The target is a HicA family toxin from a type II toxin-antitoxin system of Pelistega suis. Its binding site combines a face of the N-terminal helix with the C-terminal helix and neighbouring loops. The binder is a nanobody, numbered sequentially along its chain, as is the target. Every structure and binding outcome described here comes from prediction, and nothing has been measured.

The target sequence is: MSTIEKLYERLRKIPPPKDFKFEQLITLLTHFGCSLHEQRGGSSHKYFIFNSSRYGIVRLDMAKPHPSSNLKPYQIKAALLFINKYGII

The starting nanobody is: EVQLVESGGGLVQAGGSLRLFCAASGFTFRIYGMAWLRQAPGKRREWVALINSFGRTEYADSVKDRFTISRDNAKNTVSLQMNSLKPEDTAIYFCARAQGFDATLWGQGTQVTVSS

Co-folded model of the target and the binder:
């Protein structure tokens, strides 16, 4: 099982991991064809773009967590719902 | 190496049923979405059905309620049950590893011919 596949398996764990980092989500989603973007004006808010052949351009909005980069449970849930709805993985 | 092998195609009369199979190997099957695509003579390849790694299914409008995609993660197989077949379903059917309804890999295909 590749490093990327291990990241995805960890993201899907129940209960959700407490130490899954935002940077690991970037690595995972970009590997599967998403791109990461920032709002104009240097906002801490980010969004992932996926160009679905069925749904067109879709996005997942997410703020980098503070003070650690560990994703909160609702952010993991949002990422999994995004992956599931658009068949990203 | 990744391999996808389609089977189960054949000649069937309109209104009949057929079940296609796809055997997958060379990758961690259970974590990837899978799809069926088809290509009729003189036409572009089109998606038919998708089943993602969570088990969610999607169908092209032209086959909805007639076709059923399923997967068996223990056997690394994908199936397509095709009911109420029409002549316009005549095509070469391809299994593919899917990503947002895009195919990343597909095999040689299996011919389905539906006669009037």
């Amino acid at each position: 099982m590749s490093t990327i596949e291990k990241l995805y398996e960890r993201l899907r764990k129940i209960p959700p991991p407490k130490d899954f980092k935002f940077e690991q989500l970037i690595t995972l989603l970009t590997h599967f064809g998403c791109s990461l973007h920032e709002q104009r004006g240097g906002s801490s808010h980010k969004y992932f773009i996926f160009n679905s052949s069925r749904y067109g351009i879709v996005r997942l909005d997410m703020a980098k967590p503070h003070p650690s980069s560990n994703l909160k449970p609702y952010q993991i849930k949002a990422a999994l719902l995004f992956i599931n709805k658009y068949g990203i993985i | 190496e990744v391999q996808l092998v389609e089977s189960g195609g054949g000649l069937v009369q309109a209104g009949g049923s057929l079940r296609l199979f796809c055997a997958a190997s060379g990758f961690t099957f259970r974590i990837y979405g899978m799809a069926w695509l088809r290509q009729a003579p003189g036409k572009r390849r089109e998606w038919v059905a998708l089943i993602n790694s969570f088990g969610r299914t999607e169908y092209a409008d032209s086959v909805k309620d007639r076709f059923t995609i399923s997967r068996d993660n223990a056997k690394n197989t994908v199936s397509l049950q095709m009911n109420s077949l029409k002549p316009e379903d005549t095509a070469i059917y391809f299994c593919a590893r899917a990503q947002g309804f895009d195919a990343t890999l597909w095999g040689q295909g299996t011919q389905v011919t539906v006669s009037s």

At the outset, CDR1 lies against the target's Glu5 and Tyr8, CDR2 reaches its Tyr8, Arg54, Asn84 and Lys85, and CDR3 meets its Phe32, Arg54 and Gly87. Each mutant carries substitutions in the binder and is compared with the current lead, the best design up to that point.

If the starting binder receives Tyr32Leu, Phe54Ile and Gly100Trp, it is predicted to bind much less strongly. In the parent, Tyr32 of CDR1 hydrogen-bonds to target Glu5, Phe54 of CDR2 rests on target Tyr8 and Asn84, and Gly100 of CDR3 makes a backbone hydrogen bond with target Gly87. The mutant cannot be placed reliably on the target. A lost hydroxyl, a lost ring or added bulk could each be responsible.

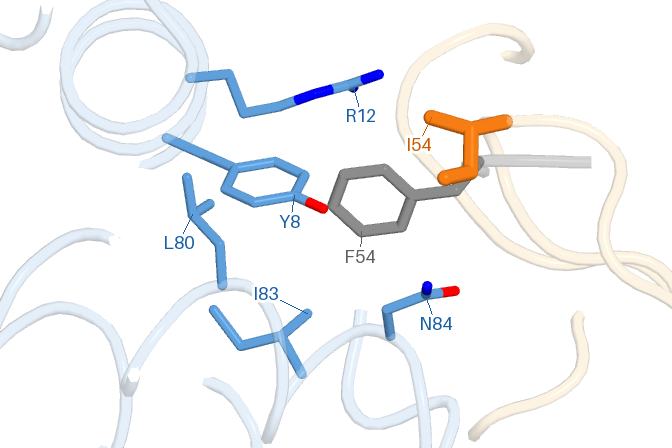
Phe54Ile is overlaid on the earlier pose near target Tyr8, Leu80 and Asn84, with the old side chain gray, the new one orange and target residues blue. Each close-up shows one of several predicted models, with close polar atoms joined by dashes; a bond that most other predictions lack is treated as absent in the text.

With Thr28Val, Gly55Asp and Arg56Tyr, the binder is expected to bind more tightly. In CDR1, Val28 trades a hydrogen bond to target Glu5 for packing against target Met1 and Glu5. In CDR2, Tyr56 gives up the arginine's bond to the backbone of target Lys85, and neither it nor Asp55 has a persistent contact. Elsewhere, binder Ser53 gains a hydrogen bond to target Arg12, while Gly100 loses its backbone bond. No single substitution can be credited, and all three enter the current lead.

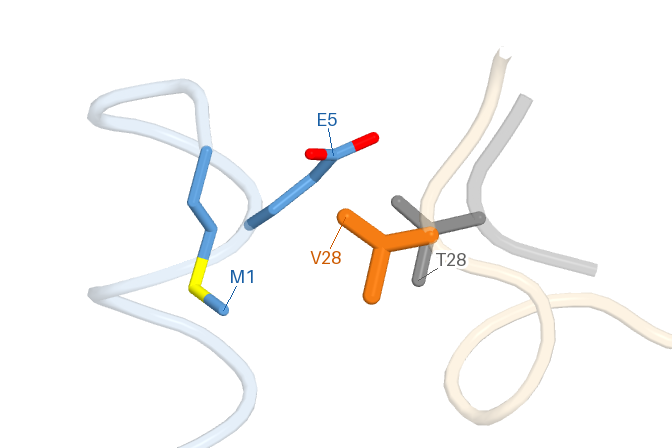
Thr28Val is shown beside target Met1 and Glu5.

The Gln99Phe mutant is predicted to lose much of the current lead's affinity. Gln99, in CDR3, hydrogen-bonds to the backbone of target Phe32 and Ile88 and lies against target Phe32 and Ile89. A phenyl ring cannot make those bonds, which may explain why no dependable pose emerges in this background.

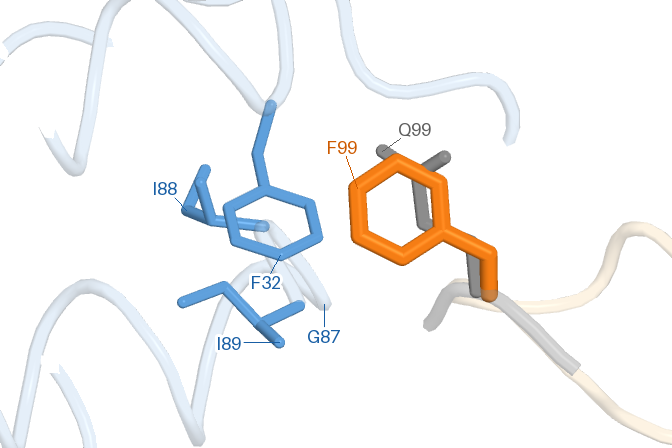
Gln99Phe is overlaid on the earlier pose near target Phe32, Ile88 and Ile89.

Following Arg30Tyr, Ile31Lys and Gln99Arg, the target is expected to be bound far worse than by the current lead. The CDR1 substitutions remove Arg30's salt bridge with target Glu9 and put a charge where Ile31 packs on target Glu5 and Tyr8. Arg99 also brings a charge to target Phe32 and Ile89. The modelled complex is too uncertain to separate these effects.

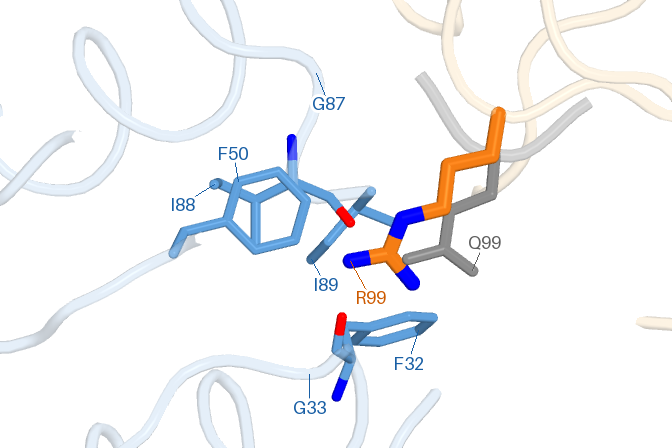
Gln99Arg is overlaid on the earlier pose near target Phe32, Ile88 and Ile89.

The mutant combining Tyr32Arg and Phe54Met is computed to be a much poorer binder than the current lead. Binder Tyr32 now only grazes the target, whereas Phe54 sits against target Leu80 and Asn84. Flexible methionine may replace that flat ring badly, but without a reliable pose the arginine cannot be excluded as the cause.

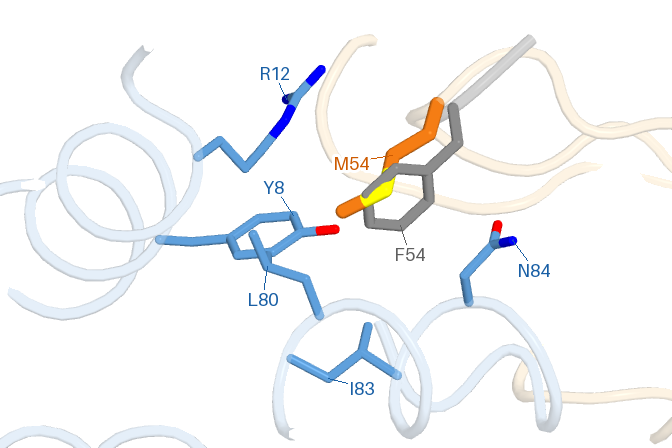
Phe54Met is shown with target Tyr8, Leu80 and Asn84.

If Ile31Ala is introduced alone, the binder is predicted to bind far less strongly. Ile31 covers target Glu5 and Tyr8 on the N-terminal helix, and the mutant has no well-defined placement. A methyl group is probably too small to fill the space against the tyrosine ring and the glutamate's aliphatic stem.

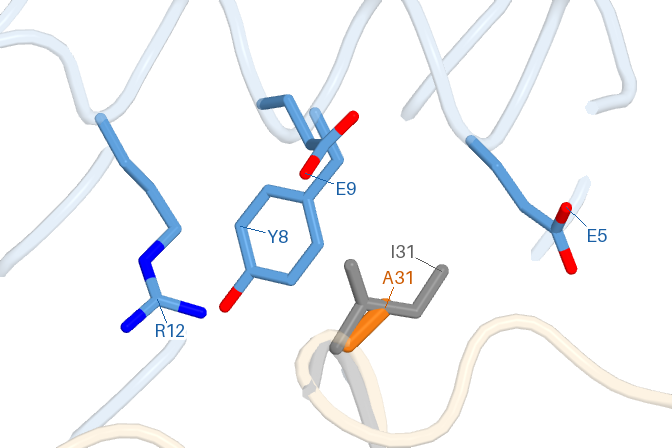
Ile31Ala is overlaid on the earlier pose near target Glu5, Tyr8 and Glu9.

With Asn52Arg, binding is expected to be tighter. In CDR2, Asn52 hydrogen-bonds to target Asn84. Arg52 packs against that residue and bonds to the backbone of both target Asn84 and Ile89. Its length and hydrogen-bond donors plausibly suit the exposed carbonyls at the end of the C-terminal helix. Although binder Arg30 no longer packs on target Glu9 and Ser53 loses a backbone bond to target Arg12, this mutant becomes the current lead.

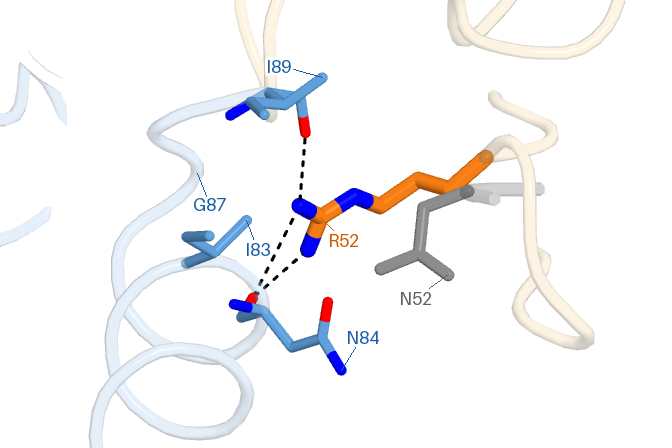
Asn52Arg is shown with target Asn84, Gly87 and Ile89.

The mutant carrying Ser53Thr and Gln99Phe is predicted to gain affinity, and the pose shifts. In CDR2, Thr53 keeps serine's hydrogen bond to target Arg12, adds one to target Tyr8, packs on target Tyr8 and Ile89, and bonds to the Ile89 backbone. Phe99 exchanges glutamine's backbone bonds for packing against target Ile4, Glu5, Tyr8 and Phe32. Binder Arg52 moves its bond from target Asn84 to Gly87, and Arg30 gives up its salt bridge for a backbone bond to target Arg12.

Both substitutions are carried forward. Since Gln99Phe fared badly before, its value appears to depend on context: Arg52, Thr53 or both may support a pose in which the ring reaches a hydrophobic patch.

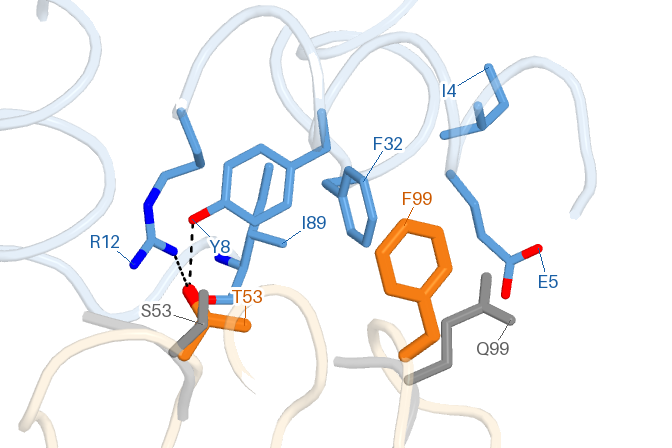
Gln99Phe and Ser53Thr are shown near target Ile4, Tyr8, Phe32 and Ile89, with the old binder overlaid on the new pose.

Following Phe54Met and Tyr56Ser, the target is predicted to be bound much worse. In the current lead, binder Phe54 lies against target Arg12, Leu80 and Asn84. Tyr56 now hydrogen-bonds to target Arg54 and packs on it and on the target stretch from Lys85 to Gly87. Removing both rings probably strips CDR2 of much of its contact surface, and the mutant finds no convincing pose.

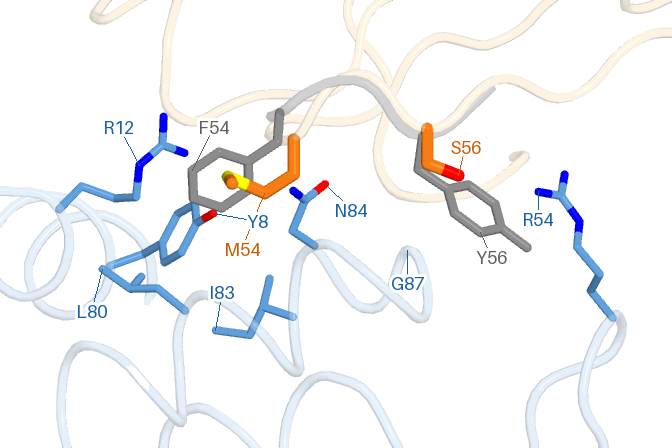
Phe54Met and Tyr56Ser are overlaid on the earlier pose near target Arg12, Arg54, Leu80 and Asn84.

The mutant with Val28Thr, Arg52Asn and Tyr56Arg is computed to be a far weaker binder than the current lead. All three restore starting residues. Val28 only brushes target Glu9, so the likelier losses are Arg52's hold on target Gly87 and Ile89 and the broad packing of Tyr56. This remains an inference, as the mutant's position on the target is unresolved.

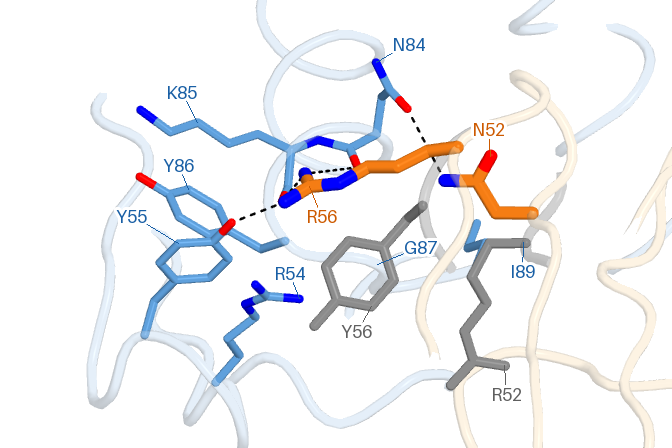
Tyr56Arg and Arg52Asn are shown with target Arg54, Lys85, Gly87 and Ile89.

If the binder receives Phe101Arg, it is predicted to bind more strongly. Phe101, in CDR3, has no lasting contact with the target in this pose, and neither does the arginine, so the contacts do not explain the gain. The substitution joins the current lead.

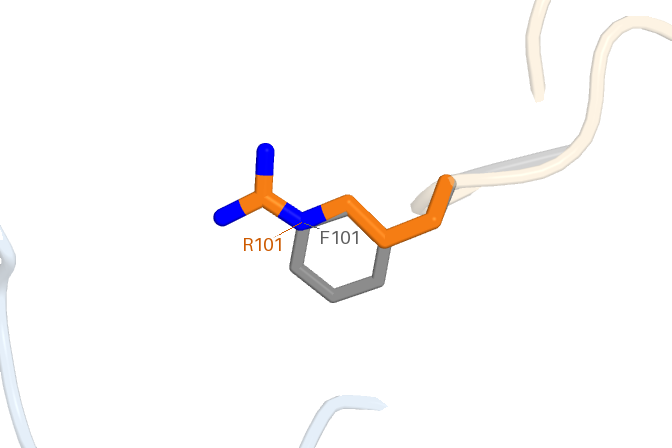
Phe101Arg is shown, with no target residue close enough to be drawn.

With Phe99Tyr, the binder is expected to bind much less tightly. Phe99 nestles against target Ile4, Glu5 and Phe32, and adding just a hydroxyl leaves no trustworthy pose. The patch may lack either room or a hydrogen-bond partner for a polar group at the ring's tip.

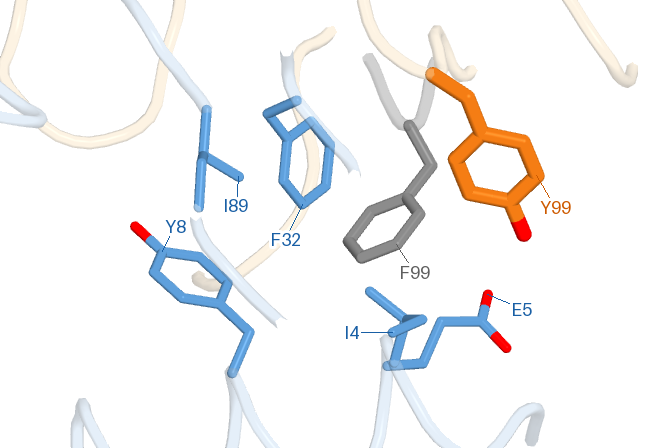
Phe99Tyr is overlaid on the earlier pose near target Ile4, Glu5 and Phe32.

The mutant bearing Arg30Tyr, Phe54His and Tyr56Leu is predicted to lose a great deal of affinity. Tyr30 retains the backbone bond to target Arg12 and adds packing there. His54 keeps target Arg12 and Asn84 but loses Leu80, while Leu56 merely skims the surface tyrosine covered and cannot hydrogen-bond to target Arg54. Binder Arg52 and Thr53 also lose contacts with target Ile89, suggesting that the smaller side chains loosen CDR2 as a whole.

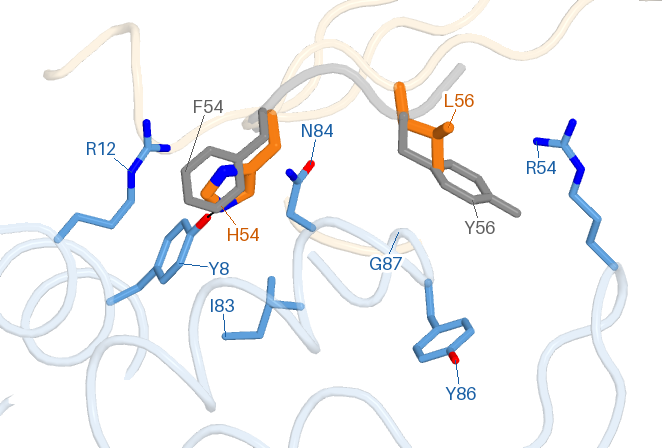
Phe54His and Tyr56Leu are shown with target Arg12, Arg54, Asn84 and Gly87.

Following Ile31Glu, the target is expected to be bound far worse than by the current lead. Ile31 packs on target Glu5, Tyr8 and Glu9, so the substitution would set a carboxylate between acidic neighbours. No reliable pose results. Repulsion probably contributes, although the earlier alanine mutant suggests that losing hydrophobic bulk is damaging in itself.

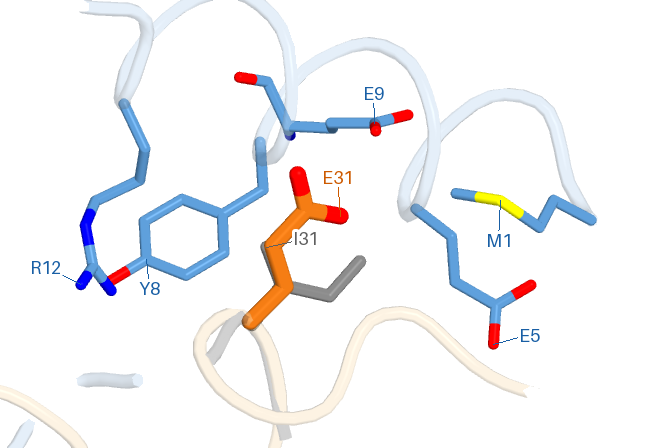
Ile31Glu is overlaid on the earlier pose near target Glu5, Tyr8 and Glu9.

The mutant combining Asp55Leu and Phe99Arg is computed to be a much poorer binder. Asp55 makes only glancing contact with target Asn84, whereas Arg99 would bring a charge to the patch around target Ile4 and Phe32. The arginine is the likelier cause, but the substitutions are not separated and the modelled placement is doubtful.

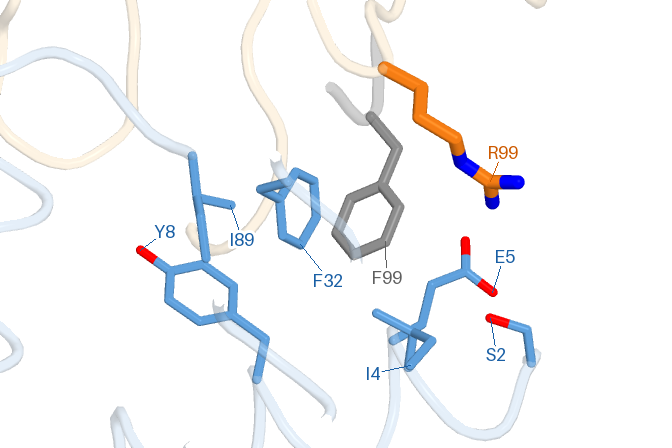
Phe99Arg is overlaid on the earlier pose near target Ile4, Glu5 and Phe32.

If Val28Thr and Tyr56Arg are introduced together, the binder is predicted to bind far less strongly. Thr28 loses valine's packing on target Glu9. Arg56 packs on target Lys85 and bonds to its backbone, but gives up tyrosine's wider coverage and sits close to the like-charged target Arg54. Binder Arg30 similarly approaches target Arg12, and Arg52 and Thr53 lose contacts with target Ile89. Repulsion and reduced packing may both contribute.

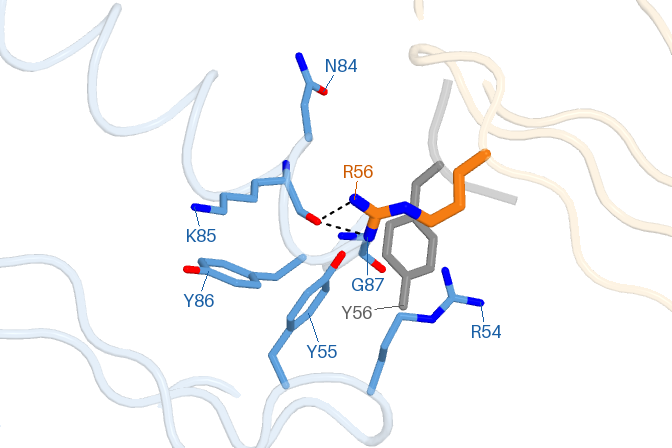
Tyr56Arg is shown with target Arg54, Lys85 and Tyr86.

With Thr53Val, Phe54His and Phe99Ile, binding is expected to be much weaker. Valine matches threonine's shape but lacks the hydroxyl available to target Tyr8 and Arg12. His54 offers a smaller, more polar ring to target Leu80, and Ile99 removes the ring that meets target Ile4 and Phe32. The mutant has no credible pose, and the individual costs are unknown.

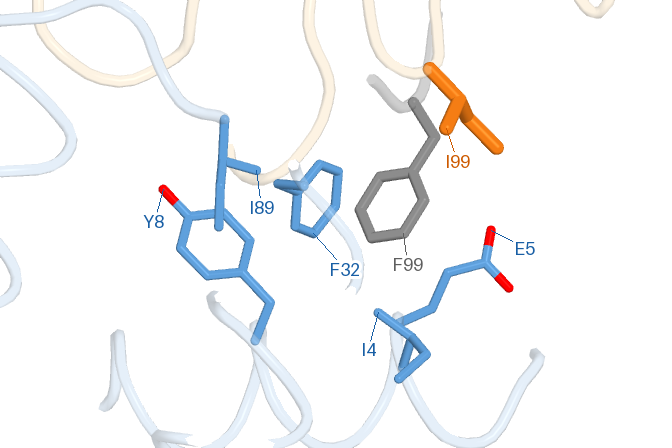
Phe99Ile is overlaid on the earlier pose near target Ile4, Tyr8 and Phe32.

The best design overall carries Thr28Val, Asn52Arg, Ser53Thr, Gly55Asp, Arg56Tyr, Gln99Phe and Phe101Arg. It is predicted to bind far better than the starting nanobody, with a confidently modelled interface.

Its sequence is: EVQLVESGGGLVQAGGSLRLFCAASGFVFRIYGMAWLRQAPGKRREWVALIRTFDYTEYADSVKDRFTISRDNAKNTVSLQMNSLKPEDTAIYFCARAFGRDATLWGQGTQVTVSS

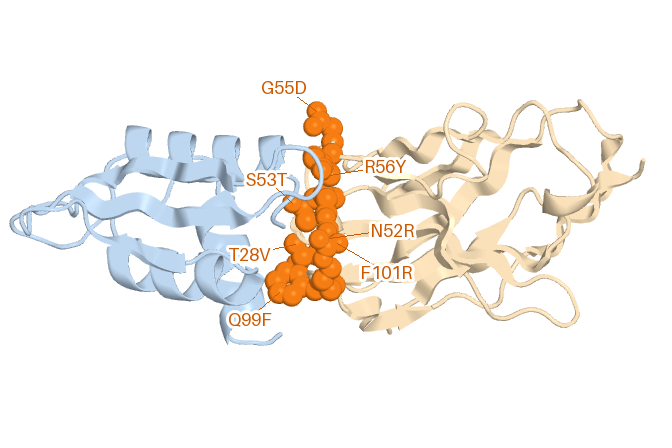
The final complex is shown with the target pale blue, the binder pale orange and the side chains that differ from the start as orange spheres.

Against the target's N-terminal helix, the predictions favor hydrophobic packing: isoleucine at binder position 31 over target Glu5, Tyr8 and Glu9, and, once CDR2 carries Arg52 and Thr53, phenylalanine at position 99 against target Ile4 and Phe32. At the target's C-terminal end they favor a long hydrogen-bond donor at binder position 52, reaching the backbone of target Gly87. Threonine at binder position 53 appears to link the two regions through target Tyr8, Arg12 and Ile89. Aromatic side chains complete the interface, with binder Phe54 on target Leu80 and Asn84, and binder Tyr56 and Tyr32 hydrogen-bonding to target Arg54 and Glu5 respectively. Arg101 is also favored, for no evident structural reason.

Single substitutions argue most clearly against a small or acidic residue at binder position 31 and a hydroxyl on the ring at 99. With less certainty, because the evidence comes from combined substitutions, the predictions also disfavor replacing the rings at binder positions 54 and 56, removing the hydroxyl at 53, and placing a positive charge at 99 or at 56, beside the target's Arg54.